Engineer: What is the target, and where does the binder sit?

Analyst: It is an Smr domain-containing protein from Verrucomicrobiota, possibly just one domain of it. A 73-residue helical minibinder covers a patch of helices and loops. All structures and binding outcomes here come from computation, not measurement.

Engineer: The target sequence is: MSTIRTFNVEAALPSLDEARRAVIEEIRNAKRSGARVLKVIHGYGSSGKGGVLGVGLRKSFGLRKKEGVIRDFIAGEDFTIFNETVLDLLEAVPDLRGDPDLGATNEGVTVLWLK

The starting binder is: DLNIHLEVSDALTKAELARKIRILAKAAWRERGAETPENYAIQERFIAERPKKVLRRAIRFLNDLVKELAAAR

Here is the predicted structure of the unmutated complex.
């Protein structure tokens, strides 16, 4: 089972509610499989519409963190070694150090630290 | 130039740590094509806001990252 999973939620062109439900299910699946990190690809949307998924999903991730369902989440633009939470994550999950989104300021992804 | 390793000790001042971060990060960002104003702004905010122990930690990660980038060439 992969320590790092990736889920592209935007590919099916979902509503925010559909995307939220899909990501909740994927979090459950990833945790059951023993994954420690789930990268959610939600897009940024240069047209202004794709950004709705990112904003809405990140609010949902905040609730999941408060509930203890996930340990933390990191916006793709904050996924850098110049972020102390990311340094903690890279110590816990060393394979993530080679991830192409590290330091890329990719606003279209959010990195979930599951456990 | 990825042939860089910068030593870290508790005796270094914040200014000395900042200089090391700037050297290593520039090398890494150039290699990854990520030498952008946004990344430099993030770096400088981190340097300004974090205590020396966090800056030392970042230098150790940057040394490792630069080494990994060099090996991948």
């Amino acid at each position: 089972m992969s320590t790092i999973r990736t889920f592209n939620v935007e590919a099916a062109l979902p509503s925010l509610d559909e995307a939220r439900r899909a990501v909740i299910e994927e979090i459950r699946n990833a945790k059951r499989s023993g994954a420690r990190v789930l990268k959610v690809i939600h897009g940024y949307g240069s047209s202004g519409k794709g950004g709705v998924l990112g904003v809405g999903l990140r609010k949902s991730f905040g609730l999941r963190k408060k509930e203890g369902v996930i340990r933390d989440f990191i916006a793709g633009e904050d996924f850098t070694i110049f972020n102390e939470t990311v340094l903690d994550l890279l110590e816990a999950v060393p394979d993530l150090r080679g991830d192409p989104d590290l330091g890329a300021t990719n606003e279209g992804v959010t990195v979930l630290w599951l456990k | 130039d990825l042939n860089i390793h910068l030593e870290v000790s508790d005796a270094l001042t914040k200014a000395e740590l900042a200089r090391k971060i700037r050297i290593l990060a520039k090398a890494a960002w150039r290699e990854r094509g990520a030498e952008t104003p946004e990344n430099y702004a993030i770096q400088e905010r981190f340097i300004a806001e974090r205590p020396k122990k966090v800056l030392r930690r970042a230098i150790r990660f940057l040394n490792d990252l630069v080494k990994e980038l060099a090996a991948a060439r």

Each mutant edits the best binder so far, called the reference. Take Trp29 to Ser, Phe46 to Val and Glu68 to Ile. Both aromatics touch target Phe82, and Glu68 pairs with target Arg97. Is affinity gained or lost?

Analyst: It is predicted to be lost. The binder shifts, Ser29 makes no lasting contact and the salt bridge goes, though Val46 still meets target Phe82. Any of the three could contribute.

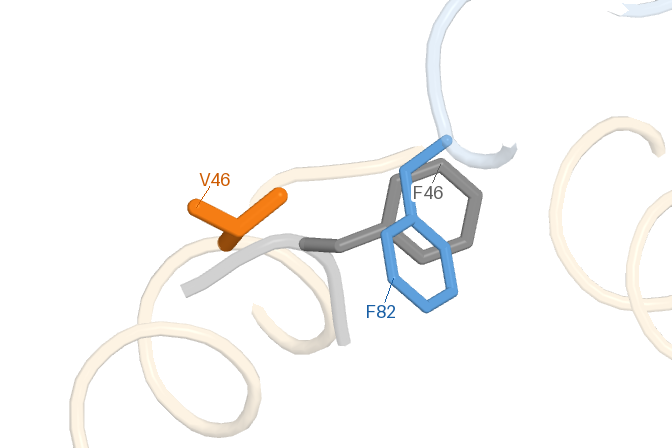
Phe46 to Val beside target Phe82, with the old binder overlaid on the new pose, the old side chain gray, the new orange and target residues blue. The close-ups each come from a single predicted structure, whose polar contacts are dashed; the text follows the consensus of the predictions, so the two can differ.

Engineer: Consider Arg32 to Lys in helix 1. The arginine hydrogen-bonds to the backbone of target Asp99 and Leu102. Does this raise, lower or preserve binding?

Analyst: It preserves predicted binding. Lysine only grazes target Leu102, so those bonds seem dispensable here.

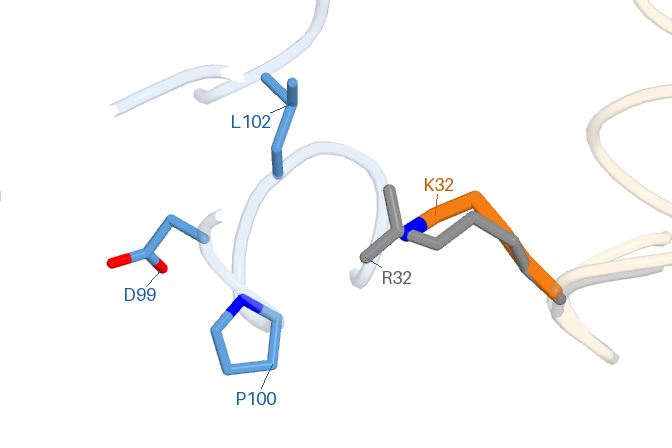
Arg32 to Lys with target Asp99, Pro100 and Leu102.

Engineer: Is Trp29 to Lys likely to hurt? That helix 1 ring rests against target Phe82 and Gly103.

Analyst: Yes, it is expected to hurt. Lysine finds no stable partner, the pose moves, and binder Arg32 loses its backbone bonds. A charged tip probably suits this nonpolar spot poorly.

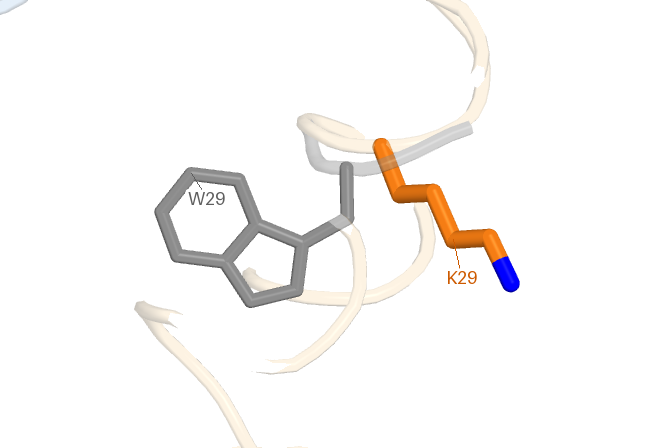
Trp29 to Lys, with the old binder overlaid on the new pose.

Engineer: In helix 2, binder Glu38 touches target Thr105 and binder Gln43 touches target Phe82. Would Glu38 to His with Gln43 to His hurt?

Analyst: Yes, it's predicted to hurt. His38 disengages, and His43 merely brushes target Gly103 and Thr105. The binder shifts around target Phe82, suggesting a poorer fit, though neither edit is tested alone.

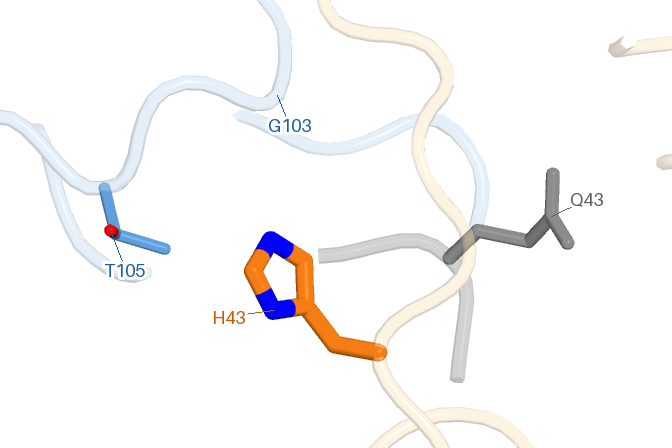
Gln43 to His with target Gly103 and Thr105.

Engineer: In helix 3, binder Arg57 forms salt bridges with target Asp88 and Glu91, while binder Phe61 covers target Leu87, Leu90, Glu91 and Arg97. Should Arg57 to Ala with Phe61 to Pro count as a gain?

Analyst: No, predicted binding falls sharply. Ala57 loses both bridges, and Pro61 reaches only target Leu87. Proline may also strain the helix, since it lacks a backbone hydrogen-bond donor.

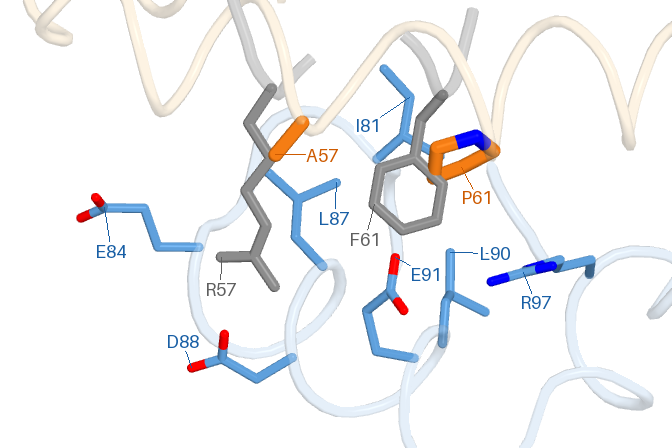
Arg57 to Ala and Phe61 to Pro with target Leu87, Asp88, Leu90 and Glu91.

Engineer: Judge Arg57 to Tyr alone, replacing that same bridging arginine. Does binding drop?

Analyst: Yes, steeply in the model. No reliable pose emerges, so the new contacts are unknown. Neutral tyrosine presumably cannot replace a positive charge facing two acids.

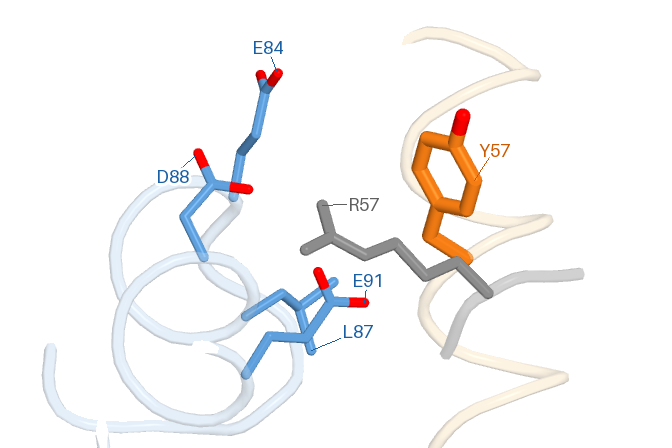
Arg57 to Tyr with target Glu84, Leu87, Asp88 and Glu91.

Engineer: Take Gln43 to Met, Phe46 to Glu and Phe61 to Lys. The first two positions touch target Phe82, the third the patch around target Leu87. Gain or loss?

Analyst: A predicted loss, with a different pose. Met43 still meets target Phe82, Glu46 hardly engages, and Lys61 pairs with target Asp78. Putting charges where two rings covered nonpolar surface is a plausible cause.

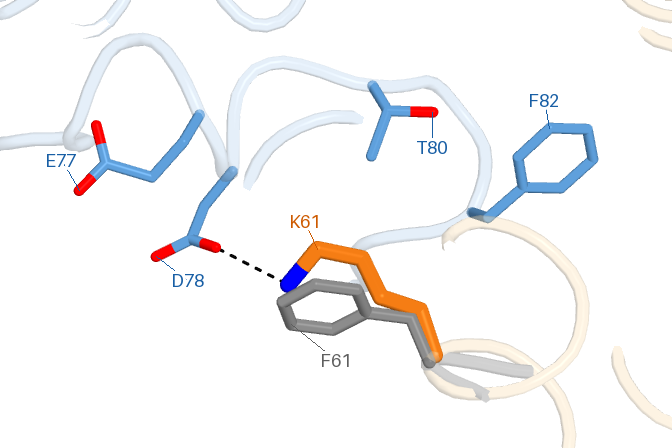
Phe61 to Lys with target Asp78 and Thr80.

Engineer: Consider Ala34 to Leu, at a loop position that just grazes target Gly103. Does it raise, lower or preserve binding?

Analyst: It raises predicted binding, and this mutant becomes the reference. Leucine reaches target Ala104, probably burying nonpolar surface that alanine is too short to cover.

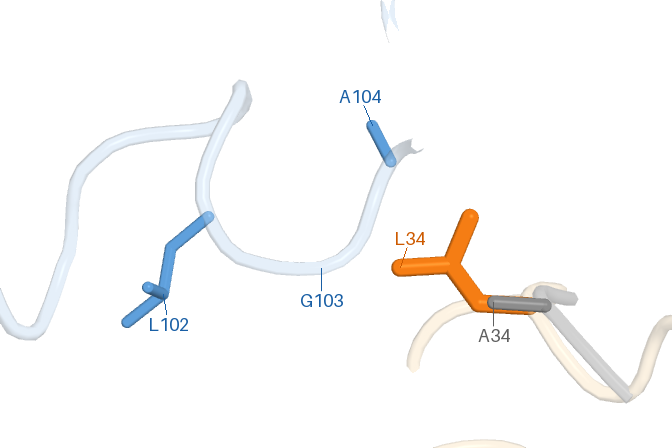
Ala34 to Leu with target Leu102, Gly103 and Ala104.

Engineer: Is Trp29 to Met with Ala58 to Leu likely to hurt? Trp29 lies against target Phe82, and Ala58, in helix 3, scarcely reaches target Ile81.

Analyst: No, it is predicted to help, and both edits enter the reference. Met29 keeps contact with target Phe82, while Leu58 meets target Phe82 and Leu87. Nonpolar packing may improve, but the credit cannot be divided.

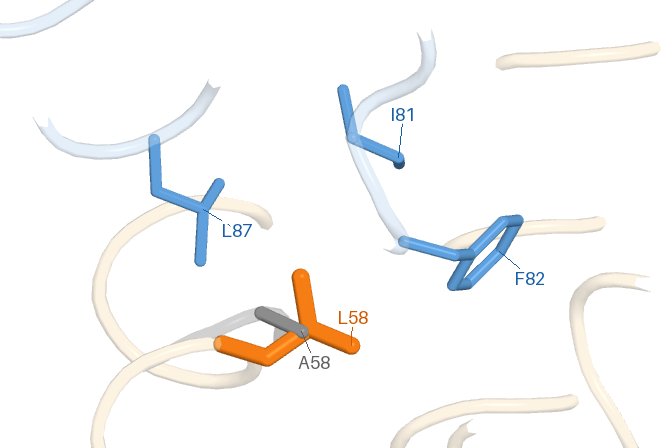
Ala58 to Leu with target Ile81, Phe82 and Leu87.

Engineer: Would Ala25 to Tyr, Glu38 to Thr and Glu68 to Asn hurt? The old residues contact target Phe82, Thr105 and Arg97, respectively.

Analyst: Yes, they're predicted to hurt badly, leaving no trustworthy pose. Tyrosine might crowd target Phe82, and asparagine cannot keep a salt bridge, but both explanations are inferences.

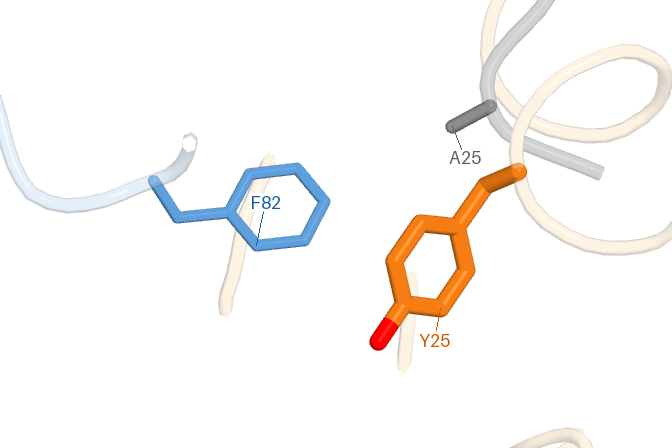
Ala25 to Tyr with target Phe82.

Engineer: Now Glu38 to Gln, Leu58 to Ala and Phe61 to Gln. Glu38 hydrogen-bonds to target Thr105, Leu58 touches target Phe82 and Leu87, and Phe61 touches target Ile81, Leu87, Leu90 and Arg97. Should this count as a gain?

Analyst: Yes, it gains predicted binding and becomes the reference. Gln38 still touches target Thr105, and Ala58 target Leu87. Gln61 keeps the three nonpolar partners and hydrogen-bonds to target Arg97, which may suit this partly polar patch, although no edit is isolated.

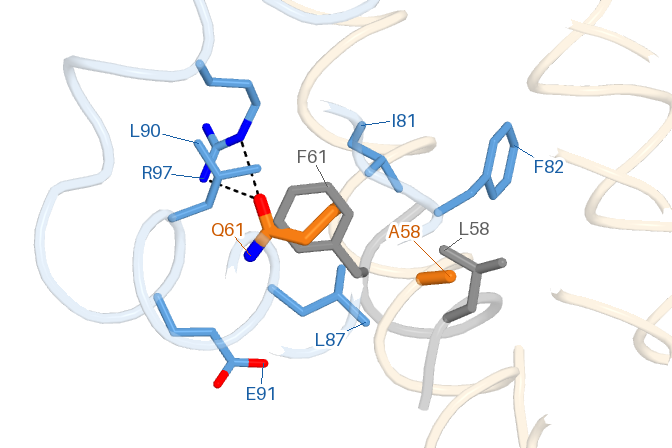
Phe61 to Gln and Leu58 to Ala with target Ile81, Phe82, Leu87, Leu90 and Arg97.

Engineer: Judge Ile21 to Tyr, Leu34 to Tyr and Gln61 to Tyr. Ile21 touches target Phe82, Leu34 touches target Ala104, and Gln61 has the contacts just described. Does binding drop?

Analyst: Yes, computed binding drops heavily, and the binder cannot be placed with confidence. Three bulky rings may overfill the interface.

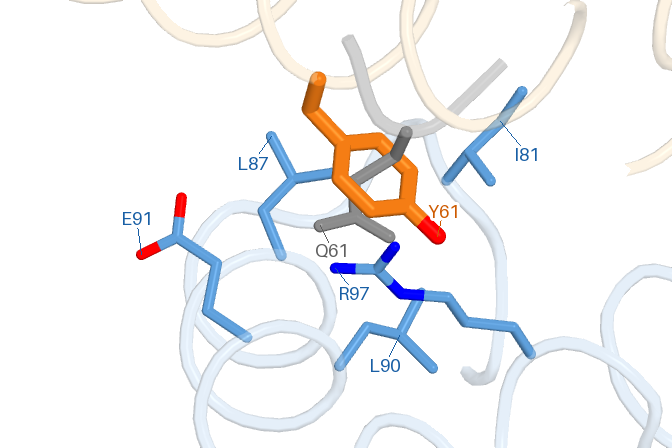
Gln61 to Tyr with target Ile81, Leu87, Leu90 and Arg97.

Engineer: Tell me whether Ala58 to Met gains or loses affinity. The alanine sits against target Leu87.

Analyst: It loses a great deal of predicted affinity. Methionine reaches target Ile81, Phe82 and Leu87, but binder Arg57 loses a bridge to target Glu84, and binder Phe46 and Gln61 lose some packing. Leucine was accommodated in an earlier reference, so shape and surroundings probably matter beyond size.

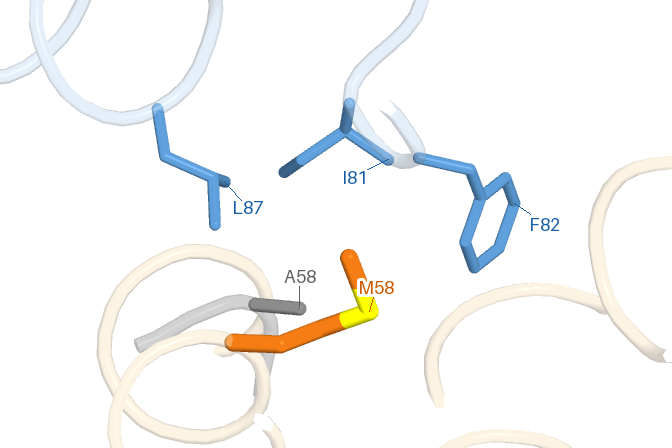
Ala58 to Met with target Ile81, Phe82 and Leu87.

Engineer: Consider Val54 to Thr with Val66 to Leu, both in helix 3. Val54 touches target Glu84, while Val66 has no regular target partner. Is binding raised, lowered or preserved?

Analyst: Preserved, in the prediction. Thr54 adds a hydrogen bond to target Glu84, and Leu66 stays out of the interface. Neither is carried forward.

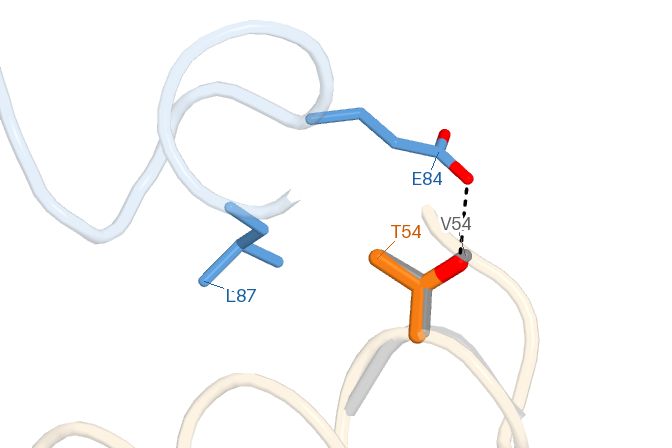
Val54 to Thr with target Glu84 and Leu87.

Engineer: Is Val54 to Thr alone, at that same contact with target Glu84, likely to hurt?

Analyst: No, the modelled interaction stays about the same. The hydrogen bond forms again, but perhaps only replaces bonds to water.

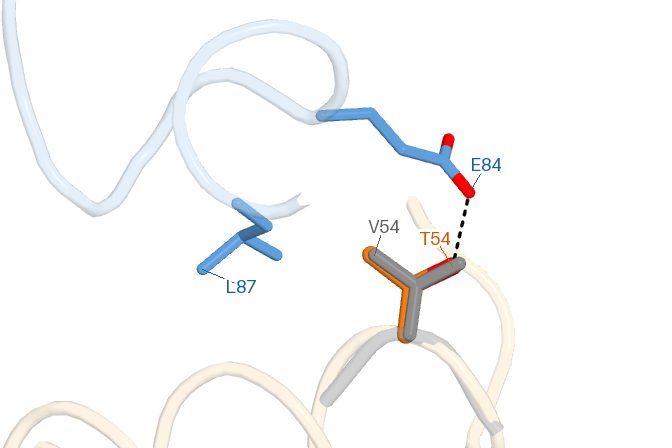
Val54 to Thr alone, with target Glu84 and Leu87.

Engineer: Would Asp64 to Lys with Glu68 to Thr hurt? Both helix 3 acids pair with target Arg97.

Analyst: Yes, it's predicted to hurt severely. The binder docks differently, with Lys64 unengaged and Thr68 skimming target Glu84. Removing both acids and adding a positive charge probably disfavors the position beside target Arg97.

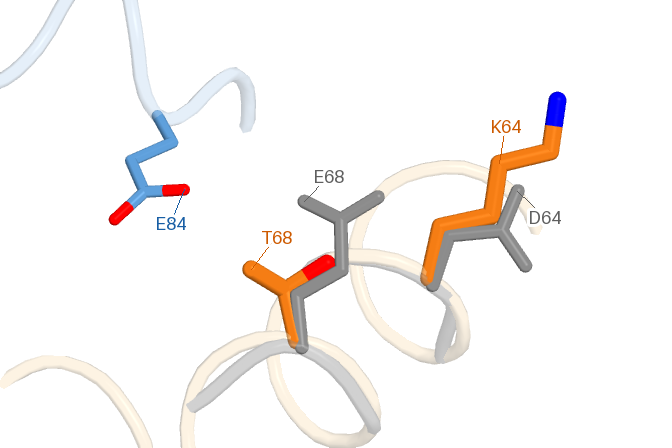
Asp64 to Lys and Glu68 to Thr with target Glu84.

Engineer: Should Arg32 to Phe with Ala58 to Tyr count as a gain? Arg32 now bonds to the backbone of target Pro100 and Leu102, and Ala58 touches target Leu87.

Analyst: No, the predicted loss is large. Phe32 lies against target Ile81, Arg97 and Leu102, while Tyr58 meets target Phe82 and Leu87 and bonds to the backbone of target Ile81. The pose shifts and binder Ile21 and Leu34 lose contacts, so the rings may displace useful packing.

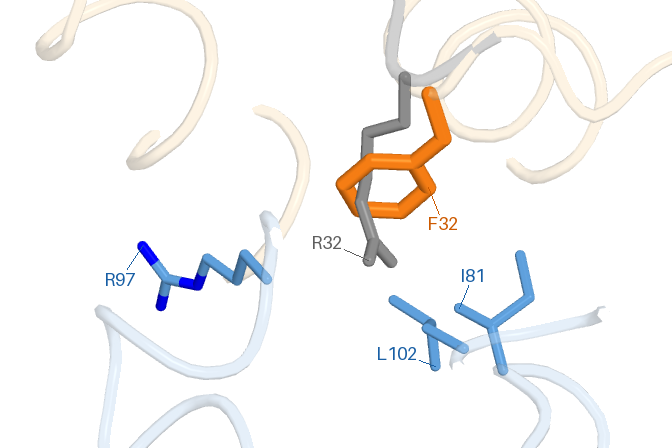
Arg32 to Phe with target Ile81, Arg97 and Leu102.

Engineer: Judge Ala58 to Val with Asp64 to Ala, whose old residues meet target Leu87 and Arg97, respectively. Does binding drop?

Analyst: No, it holds steady in the model. Val58 adds contact with target Phe82, and Ala64 touches target Arg97 without a salt bridge. Binder Glu68 may supply enough charge, or the edits may offset each other.

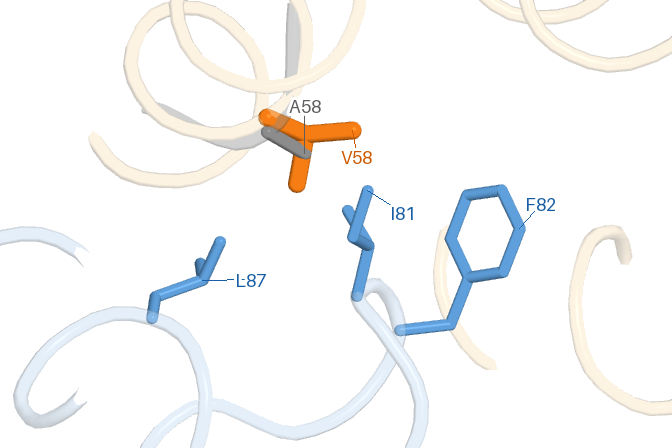
Ala58 to Val with target Ile81, Phe82 and Leu87.

Engineer: Take Ala11 to Ser, Leu12 to Asp and Leu65 to Ile. The first two are loop residues with no lasting target contact, and Leu65 touches target Ile81 and Arg97. Is affinity gained or lost?

Analyst: Neither; predicted affinity is about unchanged. Ile65 keeps target Arg97 but lets go of target Ile81, apparently at little cost.

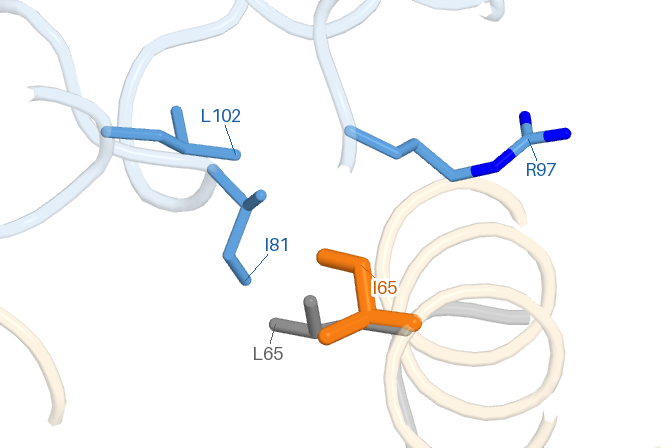
Leu65 to Ile with target Ile81, Arg97 and Leu102.

Engineer: Which design ranks best overall?

Analyst: The one carrying Trp29 to Met, Ala34 to Leu, Glu38 to Gln and Phe61 to Gln, with position 58 back at alanine. It is predicted to bind far better than the start, with a confidently modelled interface.

Its sequence is: DLNIHLEVSDALTKAELARKIRILAKAAMRERGLETPQNYAIQERFIAERPKKVLRRAIRQLNDLVKELAAAR

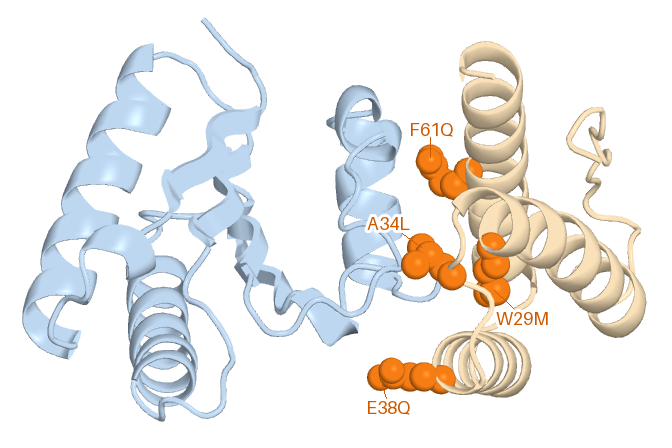
The final complex, with the target pale blue, the binder pale orange and side chains that differ from the start as orange spheres.

Engineer: What does this target want from a binder?

Analyst: The predictions favor a mostly nonpolar pocket around target Phe82, built from binder Ile21, Ala25, Ile42, Gln43, Phe46 and Leu62. They also favor complementary charges: binder Arg57 facing target Glu84, Asp88 and Glu91, and acid at binder positions 64 and 68 facing target Arg97, though Glu68 alone may suffice. Leucine suits binder position 34, against target Ala104. The best combination also has Met29, Gln38, a compact residue at 58, and Gln61, which both packs and hydrogen-bonds.

On the binder, the predictions disfavor replacing Arg57, removing both acids, lysine at 29 and methionine at 58. Combinations that put proline in helix 3, charges at 46 and 61, or extra aromatic rings in the interface also fare poorly. New contacts alone do not ensure better predicted binding, particularly when they displace existing ones.